# A minibinder against a Micromonospora tail assembly chaperone

The starting design was a 63-residue minibinder with three helices, modelled against a tail assembly chaperone from Micromonospora.

Target sequence: MDFDLLLDEASPRETVVPLCLNGKLRAEYEAVKARIDERAANADDGGGGGLDGDDRMASRTAKPEPDLEQPVLDDLVEKMRAHTVPFKLRALGRQEWADLFSKYPPREDRQTGKRDPRDTMGVNATDFFPALVRASVFEPAMTPERWVKLDKVLSDAQFDKLATAAWLLNRVEEDVPFSLSGSPATPT

Starting binder sequence: SGRRFESEEEAIDWLLRKVRKFDRYVEEAGGFGDYDEAFDADPDVGEEYEEFFEVVLRLRRRR

Co-folded model of the target and the binder:
């Protein structure tokens, strides 16, 4: 293979972080799911207090029929999928990383003169990670206005998924899943 | 306390939460001067703190 052709086809490592941006749909899904699970658990236990006690066999407790709310749950899953954004992130080049990292120097505690404990990794961690996320996301296409709107709806946990993924893309390299000298016939 | 991180992903995720928690403490306390006390008093900081510093220092050397 010509090395110049390999370089022409080269691209940074990418990853996808799917985030559901509609918390109301998620809550509706969870409520319906909980009711279905509770009914299934009660049917397995031979029913609940007093409604279909020991007087007769509970009909269909031995038959795996779909719950009456299963179609509602299925519809909610489809709606949640429509509100789930697959954020695509890509790694920065070495120079881009160095430039970004240098823009956010670590802070020092004015009273002790020591480096701020938040910044022991050598960067202002408060400001660096939002900047890293913004530099790493390439799909959907993001504008400053879109970032402002997104920041108002993301939870801290959702933001941290983006930030963690961005960090790992740049700092952790996984080995290739093969040997270069031949086909891995039976890897152990 | 005594919790171990099973991966770099877990350690970075924990660091992000810690940074956010202390950002808010610094804003409420009016400056850096009080964060050492809050940092030491945080139940999540205990014995896990040294493990996080070792992860962070390793990451810094890879810069």
């Amino acid at each position: 293979m010509d090395f110049d052709l390999l370089l022409d086809e080269a691209s940074p490592r990418e990853t996808v972080v799917p985030l559901c941006l509609n918390g109301k749909l998620r809550a509706e899904y969870e409520a319906v799911k909980a009711r279905i699970d509770e009914r299934a658990a009660n049917a397995d236990d031979g029913g609940g207090g007093g409604l279909d006690g020991d007087d007769r066999m509970a009909s269909r407790t031995a038959k795996p029929e779909p719950d009456l709310e299963q179609p509602v749950l299925d519809d909610l899953v489809e709606k949640m999928r429509a509100h789930t954004v697959p954020f695509k992130l890509r790694a920065l080049g070495r120079q881009e990383w160095a430039d970004l990292f240098s823009k956010y120097p670590p802070r020092e505690d004015r009273q002790t003169g020591k480096r701020d404990p938040r910044d022991t990794m050598g960067v202002n961690a408060t400001d660096f990670f939002p900047a890293l996320v913004r530099a790493s996301v390439f799909e959907p296409a993001m504008t400053p206005e879109r970032w402002v709107k997104l920041d108002k709806v993301l939870s801290d946990a959702q933001f941290d998924k983006l930030a963690t993924a961005a960090w790992l893309l740049n700092r952790v390299e996984e080995d290739v899943p093969f040997s270069l000298s031949g086909s891995p016939a039976t890897p152990t | 306390s005594g919790r171990r991180f099973e991966s770099e992903e877990e350690a970075i995720d924990w660091l992000l939460r810690k940074v956010r928690k202390f950002d808010r403490y610094v804003e409420e306390a009016g400056g850096f001067g009080d964060y050492d006390e809050a940092f030491d008093a945080d139940p999540d900081v205990g014995e896990e703190y040294e493990e996080f510093f070792e992860v962070v220092l390793r990451l810094r050397r890879r810069r």

Every structure and binding effect described here was predicted by computation, and none was measured.

Helix 1 of the binder supplied most of the interface. Its E8, E9 and I12 lay along the target helix bearing T164, W167 and L168, and its L16 sat among target F129, D160 and A163. Farther along, binder R20 formed salt bridges with target D156 and D160, and binder D23 formed one with target R118. Helices 2 and 3 met a long target loop that included D109, P117, T120 and M121.

Each mutant was compared with the working design, meaning the best-ranked design up to that point. At first this was the starting design.

## D23N and F32I

With D23N and F32I, predicted binding was far weaker. D23, in helix 1, had paired with target R118 and hydrogen-bonded to target T126, while F32, in the following loop, had rested against target R107. Asparagine can hydrogen-bond but lacks the charge for a salt bridge, and isoleucine replaces a flat ring with a smaller, branched group. Either loss could have mattered. The mutant could not be placed reliably on the target, so its contacts were unknown.

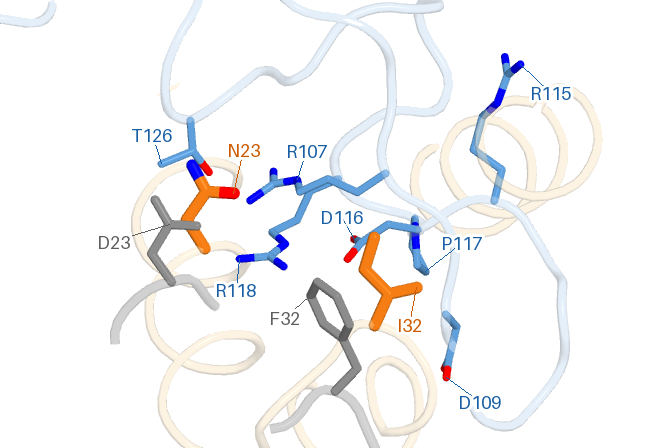
Binder mutations D23N and F32I laid onto the earlier pose near target R107, R118 and T126, with old side chains gray, new ones orange and target residues blue. Only one of the repeated predictions is pictured each time, with dashes for its possible hydrogen bonds; some don't hold up in repeat predictions, and the text doesn't count them.

## R17P and D23M

The mutant carrying R17P and D23M ranked far worse, and its position on the target was uncertain. Binder R17 had only grazed target D160, but proline in the middle of helix 1 would remove a backbone hydrogen bond and might bend the main binding helix. Methionine at position 23 could not keep the salt bridge to target R118. The two effects could not be separated.

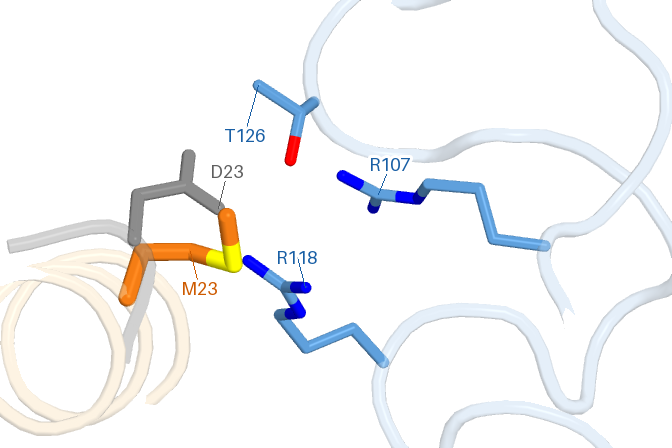
Binder D23M laid onto the earlier pose, with target R107, R118 and T126.

## I12V

I12V alone weakened predicted binding. In helix 1, I12 had packed against target T164 and W167. Valine is similarly branched and hydrophobic but one carbon smaller, so it probably filled this space less completely, although no dependable model of the complex confirmed that.

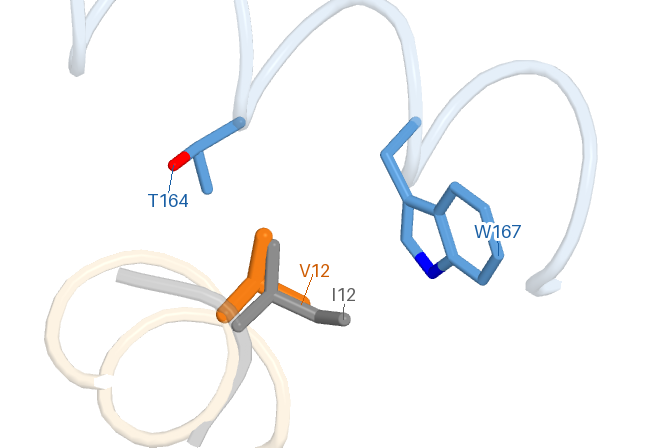
Binder I12V beside target T164 and W167.

## F32Y and D36Y

Together, F32Y and D36Y gave what was expected to be a weaker binder. The first added a hydroxyl to the loop ring that had lain against target R107. The second put a bulky ring in place of a helix 2 aspartate that had no consistent target contact. With no trustworthy placement of the mutant, the contacts did not explain the decline.

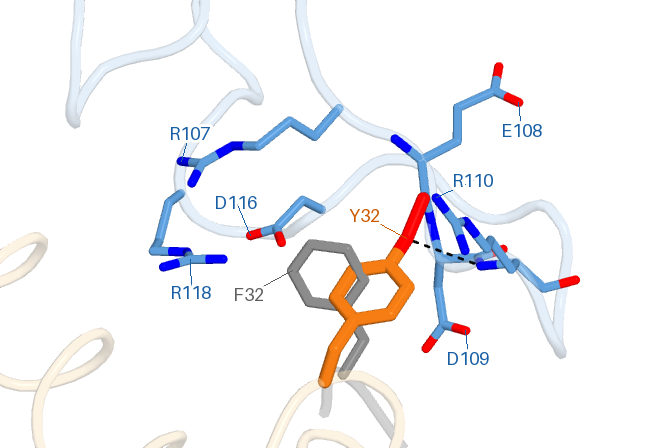
Binder F32Y among target loop residues including R107, E108 and D116.

## L16Q and R62E

Predicted binding fell sharply with L16Q and R62E, and the binding mode was left unresolved. L16 had occupied the middle of helix 1, touching target F129, D160 and A163, whereas R62, in the binder's tail, had scarcely reached target R171. Placing a polar amide against phenylalanine and alanine seemed the likelier cost, but the charge reversal at position 62 was not tested alone.

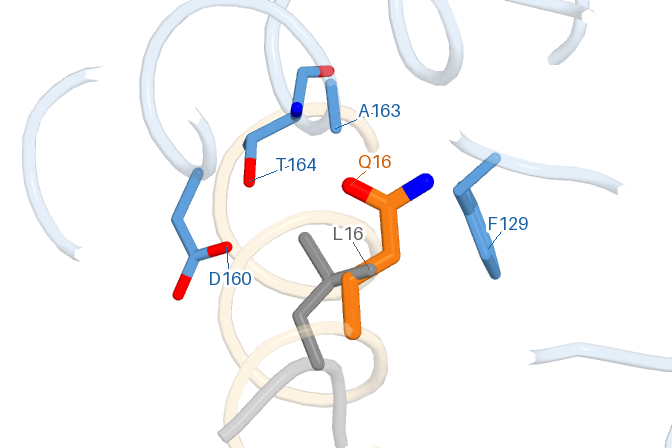
Binder L16Q superimposed on the earlier pose, with target F129, D160, A163 and T164.

## R17Y

The single mutant R17Y ranked worse. R17 had made only marginal contact from helix 1 to target D160, and the tyrosine could not be located with confidence, so the contacts offered little explanation. A positive charge near this acidic part of the target may have helped even without a salt bridge.

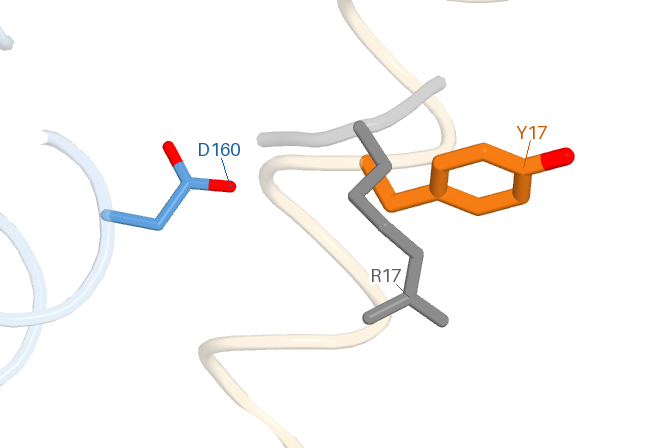
Binder R17Y near target D160.

## L16H and V26Y

Combining L16H with V26Y, both in helix 1, made predicted binding much weaker. Histidine brought a rigid, polar ring to the site where leucine had fitted against target F129 and A163. Tyrosine greatly enlarged a side chain that had just brushed target R118. No reliable complex emerged, and a poor fit at either site was plausible.

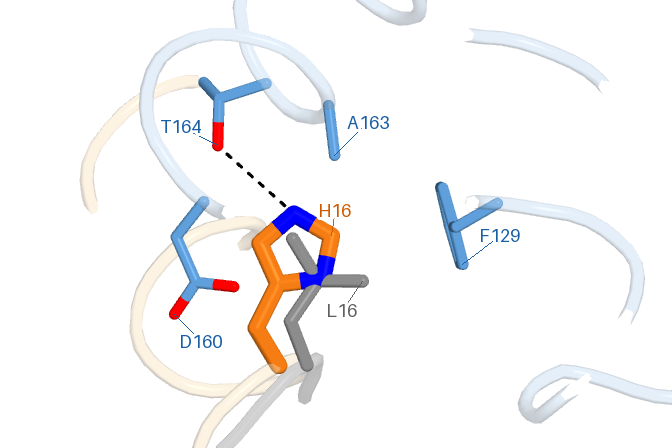
Binder L16H with target F129, D160, A163 and T164.

## R63P

R63P left predicted binding about the same, and it was not carried forward. The binder's last residue had touched target F101, and as proline it made no lasting contact. Elsewhere, binder F32 picked up contacts with target E108 and D116. The terminal arginine apparently contributed little, or those gains offset its loss.

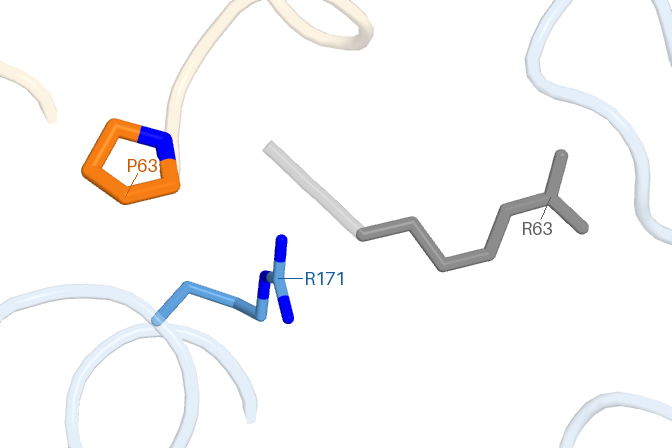
Binder R63P near target R171, with the old binder laid onto the new pose.

## R20Q and V56I

The pair R20Q and V56I ranked far worse and yielded no well-defined complex. Neutral glutamine could not reproduce the salt bridges that R20 had made from helix 1 to target D156 and D160. That was a likely cost, though isoleucine might also have crowded target T120 and M121, against which V56 had fitted from helix 3.

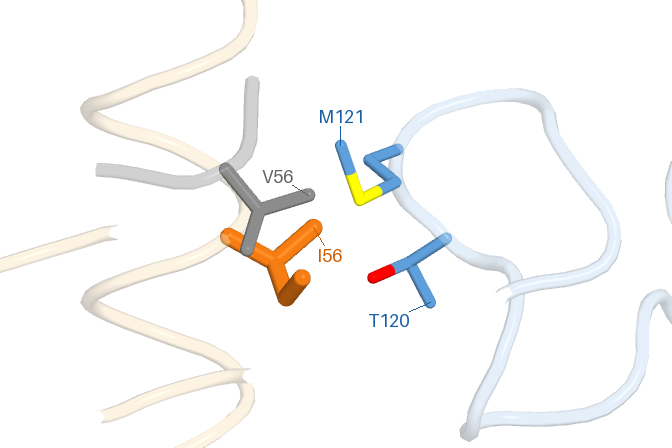
Binder V56I laid onto the earlier pose, beside target T120 and M121.

## D34S and F53K

With D34S and F53K, predicted binding was stronger, and this mutant became the working design. D34, in the loop before helix 2, had made no stable target contact, while serine there lightly touched target D109 and T112. In helix 3, F53 had packed against target T120, which lysine only skimmed.

The clearer gains came at nearby binder residues: Y35 made a backbone hydrogen bond to target D109, and D36 formed a salt bridge with target K114. Removing a negative charge near target D109 may have let the two loops settle together, but neither mutation was tested separately.

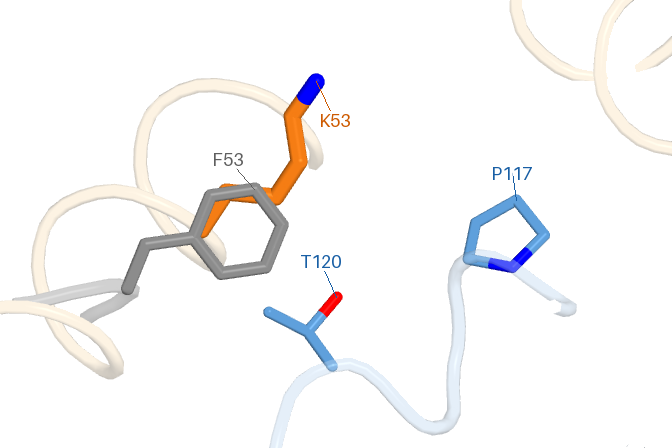
Binder F53K with target P117 and T120.

## E8I and L16M

Adding E8I and L16M to the new working design gave a far weaker predicted binder, with no clear placement on the target. Near the start of helix 1, E8 had hydrogen-bonded to target W167 and lain against L168 and V172, and an isoleucine side chain cannot make that bond. Methionine kept position 16 hydrophobic, but its longer, more flexible chain may have fitted less snugly by target F129 and A163.

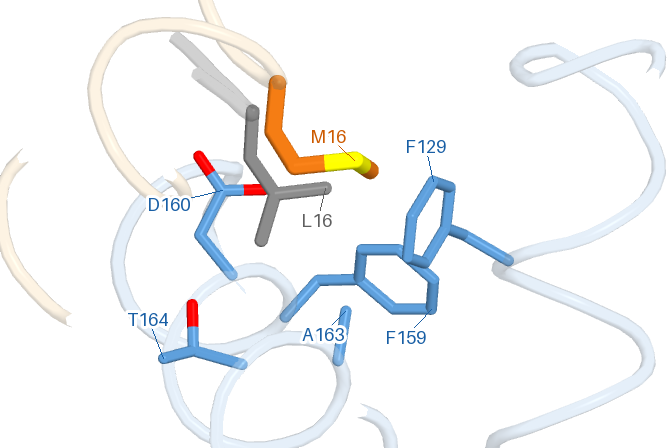
Binder L16M among target F129, F159, D160, A163 and T164.

## I12F and F22Y

The helix 1 mutations I12F and F22Y together ranked far worse. Phenylalanine may have been too large for the space I12 had filled beside target T164 and W167. Tyrosine added a hydroxyl to the ring that had leaned on target R118. The modelled complex was too uncertain to show which mattered.

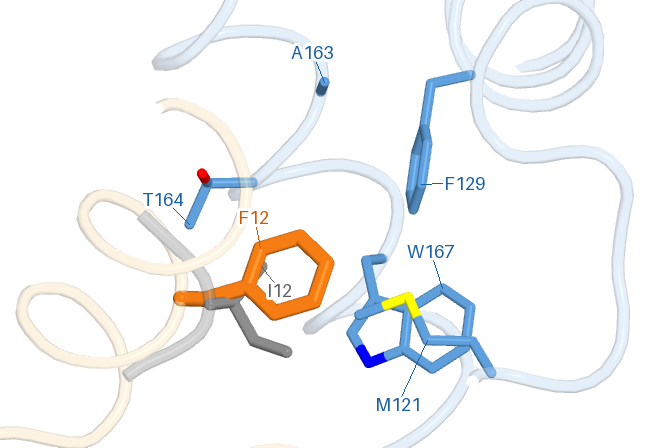
Binder I12F with target residues including M121, T164 and W167.

## R20W and D36N

Predicted binding was much weaker after R20W and D36N. Each removed a charge that had a partner: binder R20 had paired with target D156 and D160, and binder D36 with target K114. Neither tryptophan nor asparagine could replace those salt bridges, which was a reasonable explanation, although the new contacts could not be established.

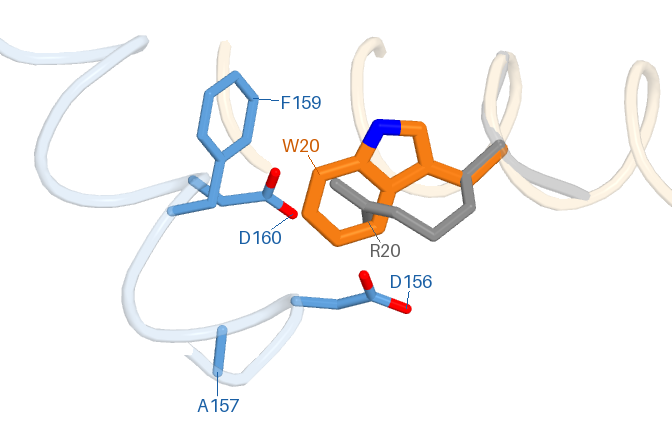
Binder R20W superimposed on the earlier pose, near target D156, A157, F159 and D160.

## R20P and R60K

A mutant with R20P and R60K was expected to be a far weaker binder, and it had no reliable orientation. Proline gave up the salt bridges to target D156 and D160 and probably strained helix 1. In helix 3, R60 had hydrogen-bonded to the backbone of target T120 while sitting near the like charge of target R115. Lysine kept that charge and might not have kept the bond.

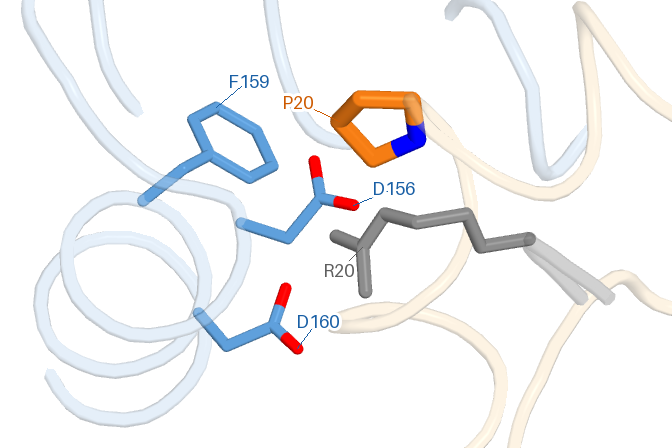
Binder R20P laid onto the earlier pose, with target D156, F159 and D160.

## L16T

On its own, L16T ranked far worse. In the working design, L16 had touched target F129, D160, A163 and T164. Threonine is shorter, more polar and less suited to a helix, and it probably left this site underfilled, though the mutant could not be positioned with confidence. The earlier changes at position 16 had all come in pairs, while this one showed that replacing the leucine could be enough for a large predicted loss.

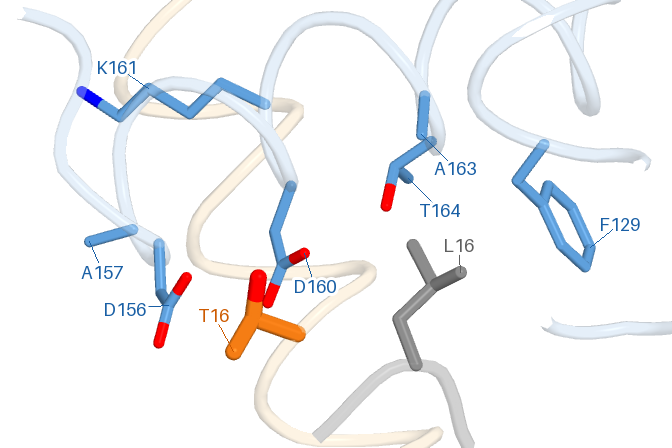
Binder L16T overlaid on the earlier pose, with target residues including F129, D160, A163 and T164.

## E9D

E9D greatly weakened predicted binding and left the complex poorly defined. From helix 1, E9 had lain against target T164 and L168. Aspartate keeps the charge but has one methylene fewer, so the result suggested that glutamate's reach, or its greater preference for helices, mattered here.

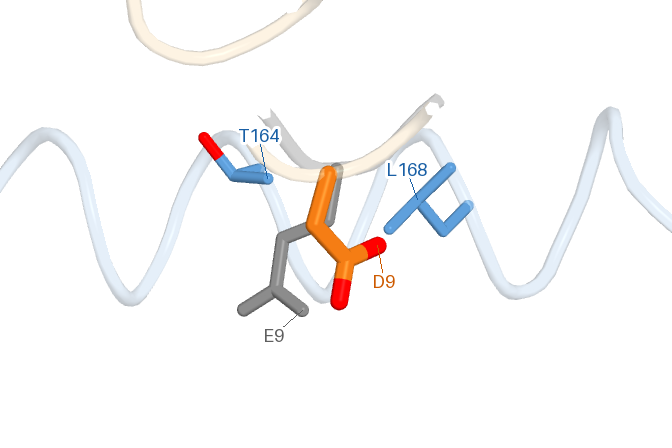
Binder E9D beside target T164 and L168.

## R60F

R60F made predicted binding far stronger and joined D34S and F53K in the working design. Arginine had offered a hydrogen bond to the backbone of target T120, at the price of lying close to target R115. Phenylalanine instead packed from helix 3 against target M121 and W167. Relief of charge repulsion and burial of a ring against these hydrophobic side chains probably outweighed the lost bond.

Other contacts shifted too. Binder L15 met target F129, binder S34 met target Q111, and binder F52 met target P117, with which binder Y35 lost contact.

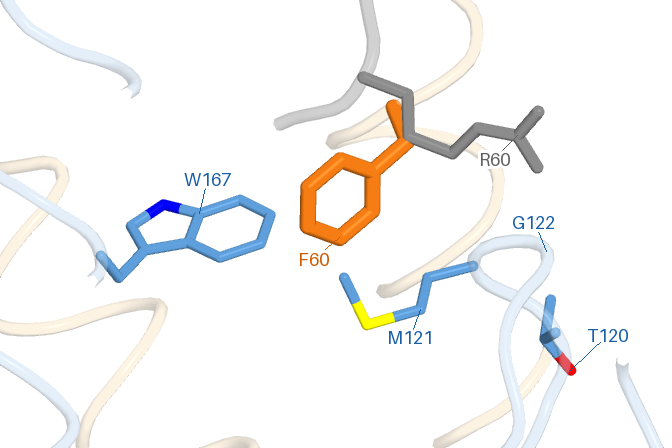
Binder R60F with target T120, M121, G122 and W167.

## D13L and V26L

The mutant with D13L and V26L ranked better, and both helix 1 mutations were kept. D13 had held a negative charge close to target D160, whereas leucine packed against D160 and T164. At position 26, the longer leucine rested on target R118, which valine had hardly reached. Binder Y35 also regained its contact with target P117. Less repulsion and fuller packing were both plausible causes, and the share of each mutation was unknown.

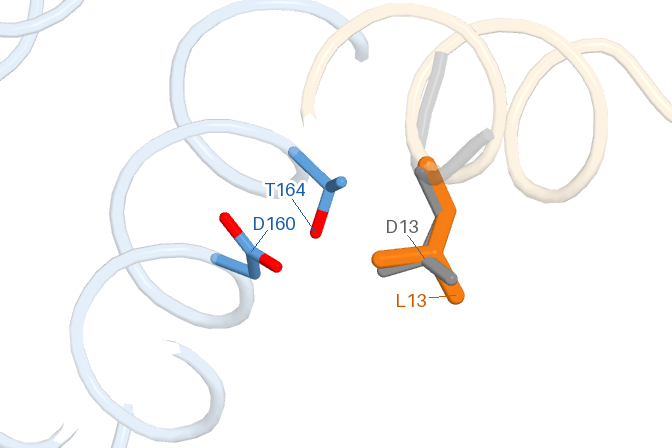
Binder D13L beside target D160 and T164.

## The final design: D13L, V26L, D34S, F53K and R60F

The best design of the series carried these five mutations. It ranked far better than the starting design, and its interface was predicted with confidence.

Final binder sequence: SGRRFESEEEAILWLLRKVRKFDRYLEEAGGFGSYDEAFDADPDVGEEYEEFKEVVLRLFRRR

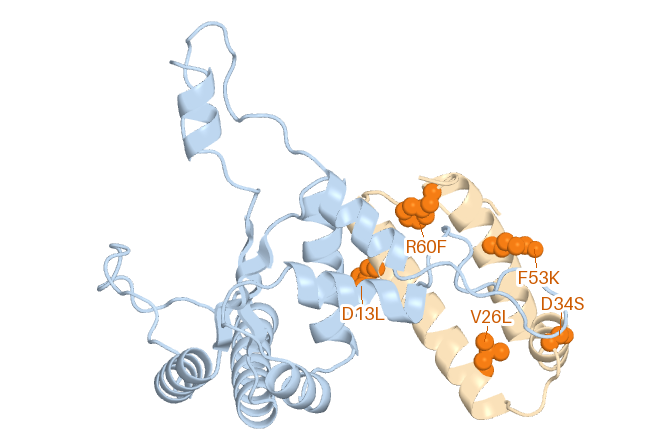
The whole final complex, with the target pale blue, the binder pale orange and the side chains that differ from the start as orange spheres.

## What this target wants from a binder

The predictions favored a closely fitted hydrophobic face on binder helix 1, with leucine at 16 against target F129 and A163 and isoleucine at 12 against target T164 and W167. Glutamate at 9 extended this face to target L168. A shorter side chain at any of the three weakened predicted binding by itself.

Polar contacts flanked that core: binder E8 with target W167, binder R20 with target D156 and D160, binder D23 with target R118 and T126, and binder D36 with target K114. Mutants that gave up these side chains ranked worse, although each carried a second mutation.

The clearest predicted gain came from an aromatic ring at binder position 60, against target M121 and W167. Leucines at 13 and 26 were favored as a pair, as were serine at 34 and lysine at 53. Overall, the predictions argued against placing like charges beside target R115 or D160, putting polar side chains at binder position 16, neutralizing the salt bridges, or introducing proline into helix 1.